Mutating a minibinder against fluorescence recovery protein

The surface this binder covered on its target, a fluorescence recovery protein from Betaproteobacteria, was part loop and part helix, with hydrophobic side chains lying among charged ones.

Target sequence: MQTNELTRNLNWSSAEKKIARAAFDAALERERAAARREVERILLSSPDSAEIWHVRDYLNEKAREIDTKYDYRYSVLIDVFALLVAQGWLTLDELMGLHSEKLGLIQAASAYWGKRDA

Starting binder, 81 residues: SDELKRQLEEAERRADRAIRRAAREADEAEGEEHEEAVQAGEQVQVVLLEYLILLQQALEAGDEEAFQKTLAEAYEYIDQQ

Co-folded model of the target and the binder:
């Protein structure tokens, strides 16, 4: 077992944990705020009272997406941040302070996710 | 090619399952075993993300030989987990 490489590459220092938590919370807030604006757009763009059911469907899908994507476990967090960067909810600048190996992997994995989800 | 894209999508699904399994094992572990399992899961995540990145790069370069070699290595790694 290669515990030295695992420890060196994957430790989250106290400073890194603060950065990670702040970035995670900021991305989540941005996504929730965007969802709120989309609901406003839907309702303002049409006088049809049935649009409330379209809002319900939109919010159900958004809730599933958020519940699946925002996973704050260190064992998956690099993948989570890579996806959030690829989707535009987070910038690499907001992750500055993470160890360079983590930042490099997040950047490279973000490019992968961007091509896959296009 | 379309076949290589299909193989990459399958590799992603298998990698995702392996990463999620490791995360569940870490959640279920206690004490010193918990910290070791978290570190092991982070290693699985990093290794498999690196393989997926390499597969994407080989696909973009049209380098089928590199793609198939990397795919075999990724699957061998997954099977050992």
């Amino acid at each position: 077992m290669q515990t030295n490489e695992l420890t060196r590459n994957l430790n989250w220092s106290s400073a890194e944990k603060k950065i990670a938590r702040a970035a995670f919370d900021a991305a989540l807030e941005r996504e929730r705020a965007a969802a709120r604006r989309e609901v406003e757009r839907i309702l303002l763009s049409s006088p049809d009272s049935a649009e409330i059911w379209h809002v319900r469907d939109y919010l159900n899908e958004k809730a599933r997406e958020i519940d699946t994507k925002y996973d704050y476990r260190y064992s998956v967090l690099i993948d989570v941040f890579a996806l959030l960067v690829a989707q535009g909810w987070l910038t690499l600048d907001e992750l500055m302070g993470l160890h360079s190996e983590k930042l490099g992997l997040i950047q490279a994995a973000s490019a992968y996710w961007g091509k896959r989800d296009a | 090619s379309d076949e290589l894209k299909r193989q990459l999508e399958e590799a992603e699904r298998r990698a995702d399952r392996a990463i999620r399994r490791a995360a569940r094992e870490a959640d279920e572990a206690e004490g010193e075993e918990h910290e070791e399992a978290v570190q092991a899961g982070e290693q699985v995540q990093v290794v498999l993300l690196e393989y997926l990145i390499l597969l994407q790069q080989a696909l973009e370069a049209g380098d089928e030989e590199a793609f198939q070699k990397t795919l075999a290595e990724a699957y061998e790694y997954i099977d050992q987990q």

On the target, the loops supplied L10 to W12 and R73 to V76, while the helices supplied I78, D79 and a stretch from L105 to R116. The binder laid its second helix across this surface, and its first helix added salt bridges from E12 to target R116 and from D27 to target R73.

Structures and outcomes here were all computed, so the rankings reflect predicted interfaces and no measured affinity. Each trial made a mutation in the binder and compared it with the parent, meaning the best design up to that point.

Trial 1. K5E reversed a charge early in the binder's first helix, where the lysine had no lasting contact with the target. The variant ranked lower and could not be placed on the target with confidence. With no contact to lose, the interface offered no explanation for this.

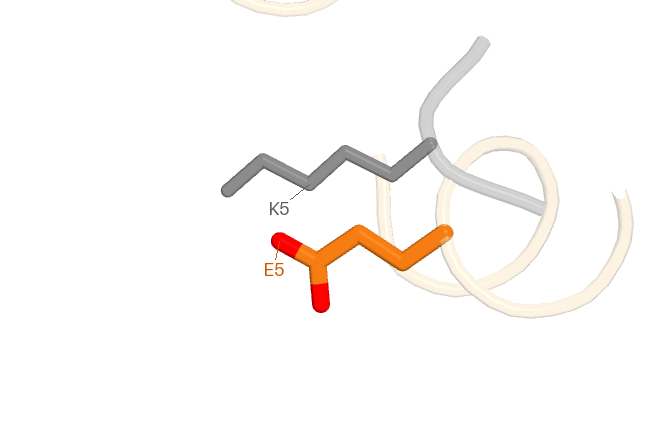
K5E, with the old side chain in gray and the new one in orange; target residues, blue in these close-ups, are too distant to appear here. Each close-up shows one of several predicted models, with close polar atoms joined by dashes; the description keeps to bonds found in a majority of the models.

Trial 2. E42P replaced a second-helix glutamate that lay against target L10, Y74 and S75 and hydrogen-bonded to W12. It was predicted to be harmful, and the binding mode became uncertain. Proline lacks a backbone NH and tends to bend helices, so it may have distorted the binder's main contact surface.

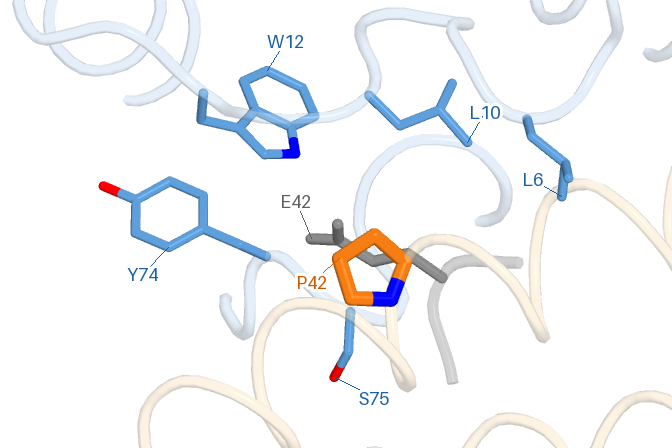
E42P with target L6, L10, W12, Y74 and S75.

Trial 3. E50L put leucine in place of a second-helix glutamate that only grazed target L105. This ranked below the parent, with no reliable docking. Pairing leucine with leucine sounds reasonable, but a position at the rim may be exposed enough to prefer a polar side chain. So faint a contact could not settle the cause.

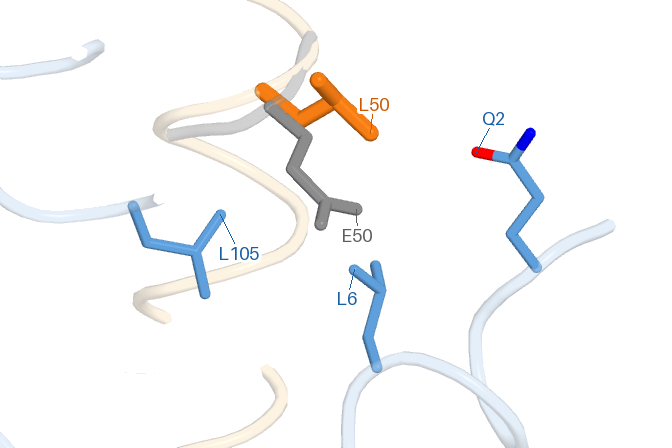
E50L with target Q2, L6 and L105.

Trial 4. V46W brought the largest side chain to a second-helix site where valine rested against target L10 and L105. The prediction was that it did harm, and no trustworthy complex emerged. The indole ring probably needed more room than these leucines allowed.

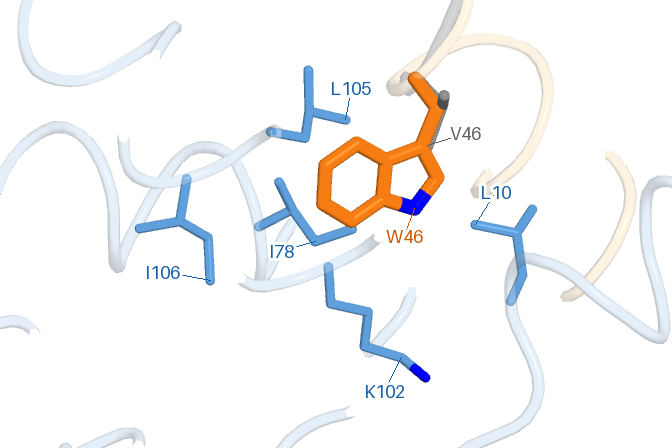
V46W, overlaid on the parent's pose, with target L10, I78, K102, L105 and I106.

Trial 5. V46I lengthened that same valine, still next to target L10 and L105, by a single carbon. It ranked lower, and its placement was unreliable. Isoleucine keeps valine's branching and hydrophobic character, so the likeliest reading was that even a little extra volume fitted poorly.

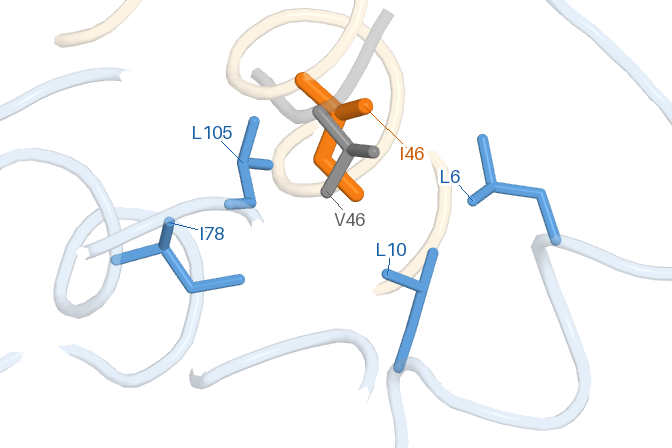
V46I with target L6, L10, I78 and L105.

Trial 6. V46M offered target L10 and L105 a longer, unbranched and flexible side chain instead of valine. Methionine was predicted to be harmful as well, leaving the complex poorly defined. Flexibility apparently did not make up for size, since tryptophan, isoleucine and methionine differ in shape but are all larger than valine.

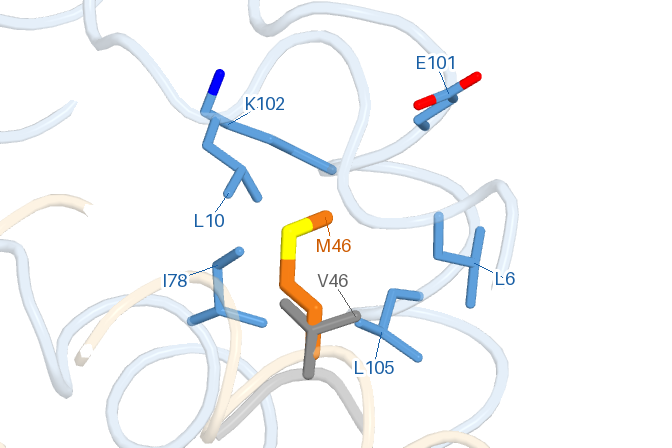
V46M with target L6, L10, I78, E101, K102 and L105.

Trial 7. E42R swapped negative for positive at the glutamate that met target L10, Y74 and S75 and hydrogen-bonded to W12. The design ranked lower and had no dependable position on the target. A long, charged side chain may have been hard to accommodate against these uncharged loop residues.

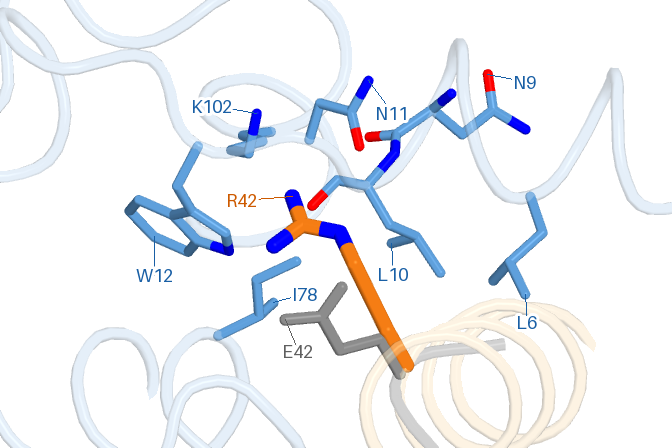
E42R, overlaid on the parent's pose, with target L6, N9, L10, N11, W12, I78 and K102.

Trial 8. L52W enlarged a second-helix leucine that leaned on the ring of target Y112. It came out below the parent, without a convincing bound arrangement. Aromatic rings can stack well, but they need space and the proper angle, and tryptophan may have crowded the target's helix.

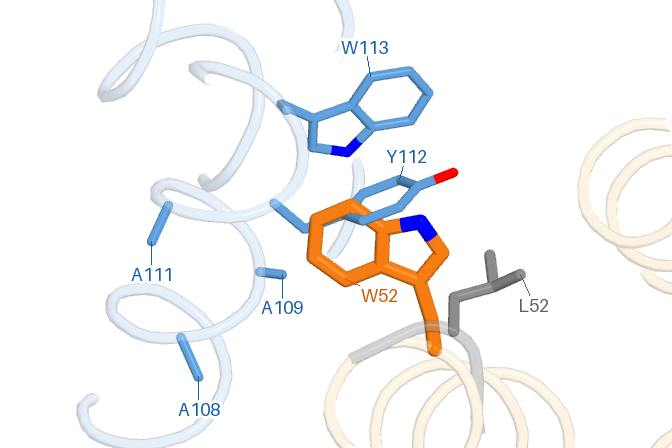
L52W, overlaid on the parent's pose, with target A108, A109, A111, Y112 and W113.

Trial 9. L52V shortened the same leucine beside target Y112. This too was predicted to be harmful, and the docking was doubtful. Valine has less reach and is less favorable in a helix. With both a larger and a smaller residue ranking lower, leucine seemed well matched to the gap.

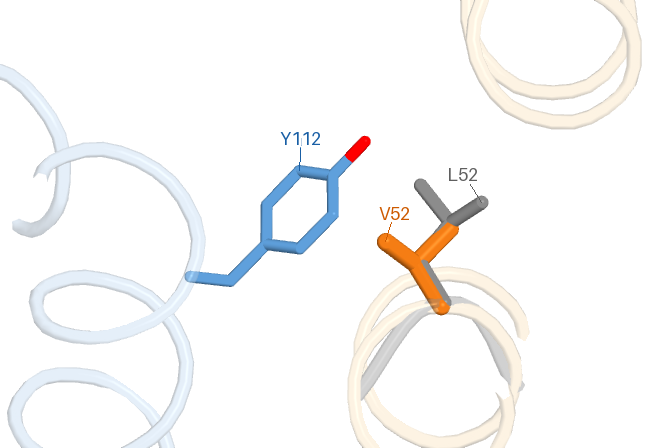
L52V, overlaid on the parent's pose, with target Y112.

Trial 10. L8N made a first-helix leucine polar where it just brushed target Y112. The mutant ranked lower, and no pose could be trusted. So light a contact hardly accounted for that. Asparagine is a poor helix former, and it may have weakened the binder's own structure.

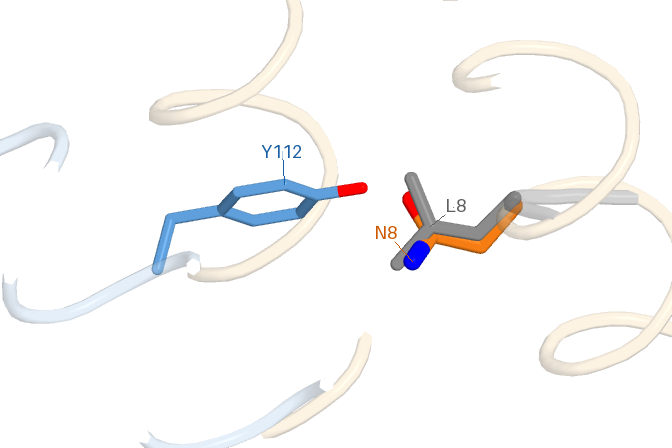
L8N, overlaid on the parent's pose, with target Y112.

Trial 11. D27W replaced the first-helix aspartate that formed a salt bridge with target R73. It was predicted to be harmful, again with an uncertain complex. Losing the charge pair was a plausible cause, as was the added bulk. However, every mutation so far had unsettled the prediction, including one away from the interface. The starting design may have been marginal, which made each of these explanations tentative.

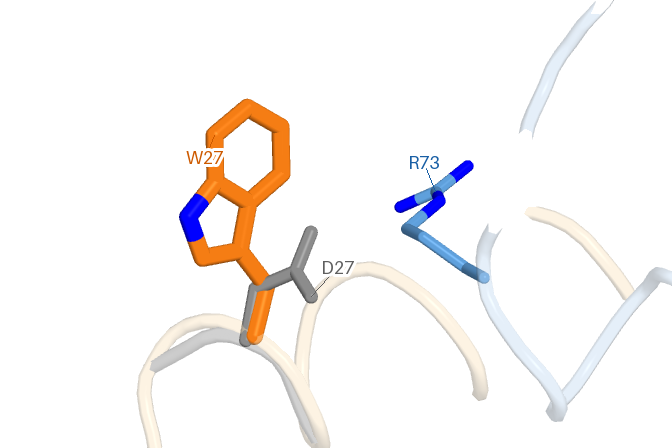
D27W, overlaid on the parent's pose, with target R73.

Trial 12. E42I put a branched hydrocarbon in place of the glutamate that touched target L10, Y74 and S75 and hydrogen-bonded to W12. It ranked higher and became the parent. I42 kept the contacts with L10, Y74 and S75 but gave up the hydrogen bond, which was evidently dispensable. Isoleucine could probably cover this patch without burying a charge, as glutamate or arginine would, and without proline's strain on the helix.

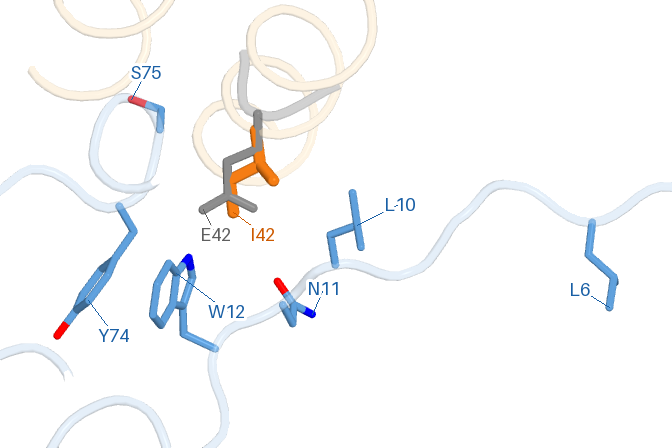
E42I with target L6, L10, N11, W12, Y74 and S75.

Trial 13. D16F replaced a first-helix aspartate that sat close to the like charge of target D79. The variant ranked far higher, and the mutation was carried forward with E42I. F16 lay against target D79 and W113, and binder E12 gained contact with W113 as well. The mutation probably relieved repulsion between neighboring carboxylates while adding nonpolar surface beside the tryptophan. This trial alone could not separate those effects.

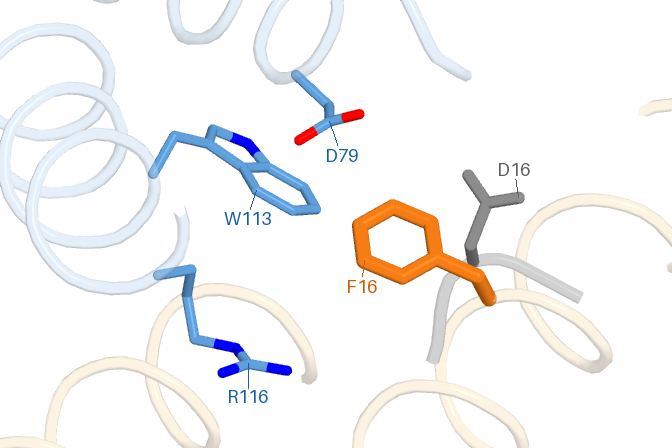
D16F with target D79, W113 and R116.

Trial 14. Q45S shortened a second-helix glutamine that hydrogen-bonded to the target backbone at Y74, S75, L77, I78 and D79 and pressed against S75, V76 and I78. It was predicted to be harmful, so the parent stayed. S45 made a hydrogen bond to D79 instead. Elsewhere, binder L49 reached target A109 and binder E50 settled against L105, while I42 lost Y74. Serine may have been too small to make up for the glutamine's hold on the loop.

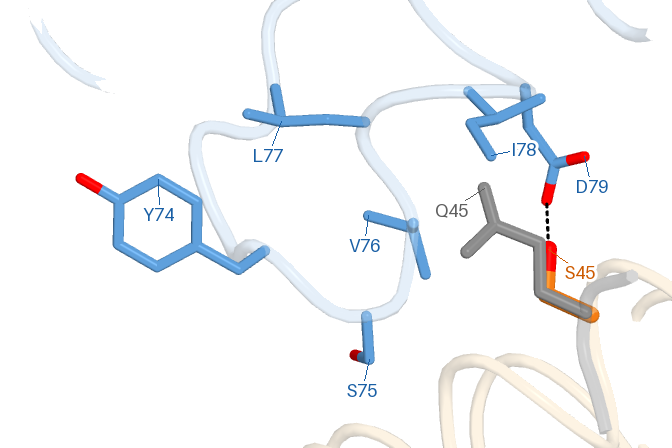
Q45S with target Y74, S75, V76, L77, I78 and D79.

Trial 15. E73W placed tryptophan on the binder's third helix, where the glutamate had no persistent contact with the target. It was predicted to be harmless but brought no gain, and it was not kept. W73 found no steady partner either, presumably because the position lay outside the interface.

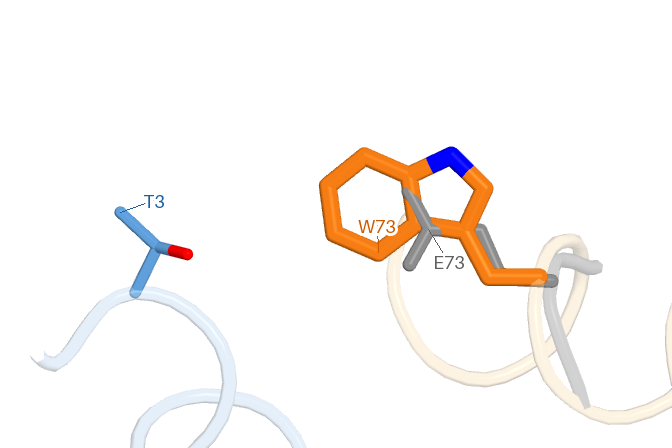
E73W with target T3.

Trial 16. Q45T put a short, branched alcohol in place of the glutamine that bonded along the target backbone between Y74 and D79 and touched S75, V76 and I78. Threonine ranked higher, giving a new parent. T45 hydrogen-bonded only to the backbone of S75. Binder L49 gained target A109, E50 gained L105 and I42 lost Y74, exactly as with serine, so those shifts could not explain the improvement alone. Threonine's extra methyl group may have filled space or directed its hydroxyl toward the loop backbone. A richer hydrogen-bond network had not guaranteed a higher rank.

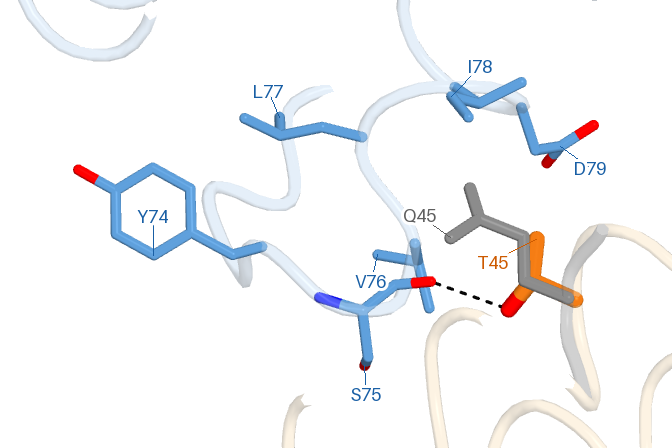
Q45T with target Y74, S75, V76, L77, I78 and D79.

Trial 17. F16I traded the aromatic ring lying against target D79 and W113 for a smaller aliphatic group. The ranking was about level, and the parent kept F16. I16 made only glancing contact with W113, while binder I19 picked up target V76. Since the ring could go at little cost, the earlier gain at this position probably owed much to removing the aspartate, although the new I19 contact may have compensated.

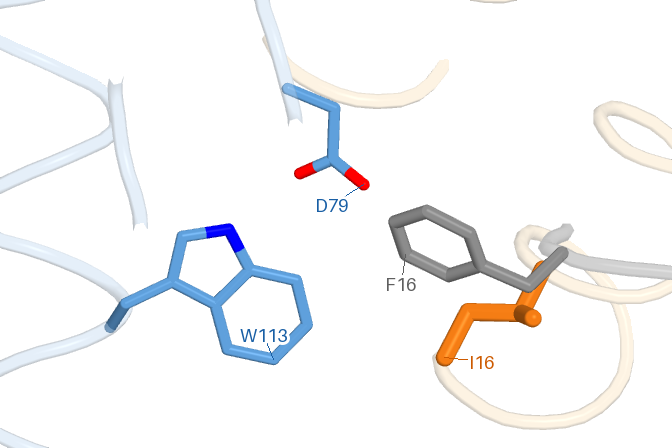
F16I with target D79 and W113.

Trial 18. V46A trimmed the valine that sat against target L10 and L105. The mutation was predicted to be harmless, with no advantage, and valine stayed. A46 only skimmed target R8, L10 and L105, and binder A23 lost its contact with R73. The site seemed to tolerate a smaller residue more readily than a larger one, though the larger residues had been tested in the starting design, which may have been more fragile.

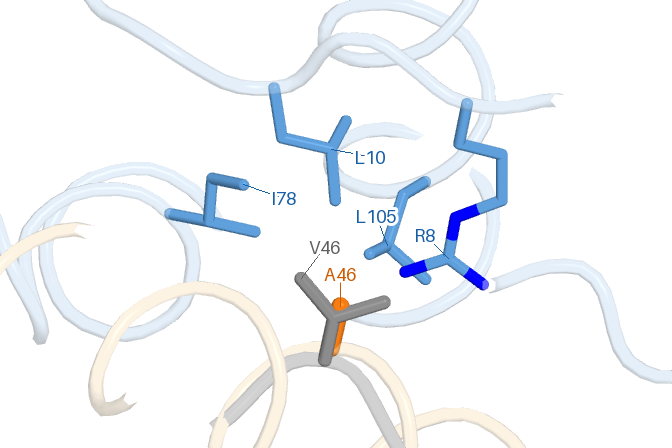
V46A with target R8, L10, I78 and L105.

Trial 19. Q39T shortened a second-helix glutamine that rested on target N11. It ranked about the same as the parent and was not adopted. T39 kept the contact and added a hydrogen bond to N11. At an exposed edge, such a bond may merely replace one with water, which would explain the lack of benefit.

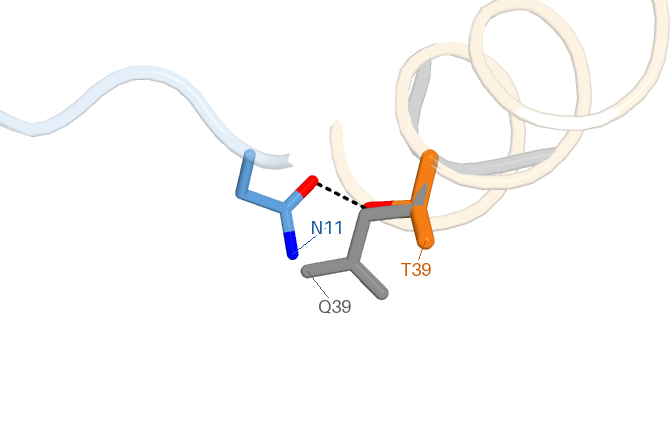
Q39T with target N11.

The best design overall came from trial 16 and carried D16F, E42I and Q45T. It ranked far higher than the start, and its interface was predicted with confidence.

Final binder: SDELKRQLEEAERRAFRAIRRAAREADEAEGEEHEEAVQAGIQVTVVLLEYLILLQQALEAGDEEAFQKTLAEAYEYIDQQ

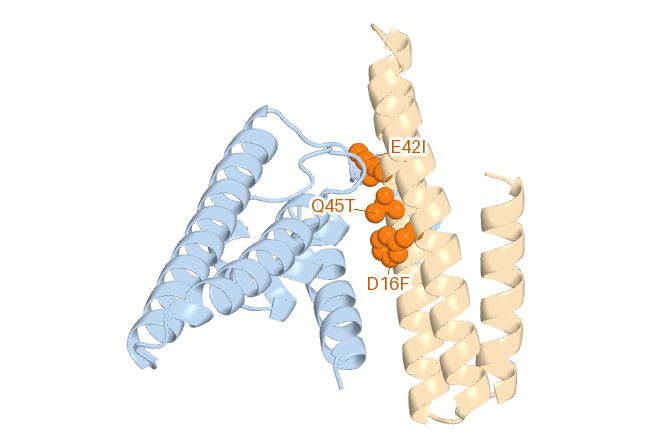
The final complex, with the target in pale blue, the binder in pale orange and the side chains that differ from the start as orange spheres.

For this target, the predictions favored an uncharged, hydrophobic residue at binder position 16, beside target D79 and W113. Replacing aspartate there gave the largest step, and isoleucine later served about as well as phenylalanine. Along the second helix, they favored isoleucine at 42 against target L10 and S75, threonine at 45 bonded to the S75 backbone, valine or alanine at 46 by L10 and L105, and leucine at 52 against Y112.

The modelled interface also rested on binder L49 against target D79 and A109, I53 against A108 and A109, and Q56 against Y112 and K115, though none of these was varied. Acidic binder residues met the target's basic ones, with E12 paired to R116, D27 to R73 and E60 to K115. Of these, only D27 was tested.

The predictions argued against a negative charge at binder position 16, proline or arginine at 42, serine at 45, and the bulkier replacements tried at 27, 46 and 52. They also disfavored valine at 52 and, for less clear reasons, K5E, L8N and E50L. Overall, they favored closely fitted side chains and compatible charges over added bulk or extra hydrogen bonds.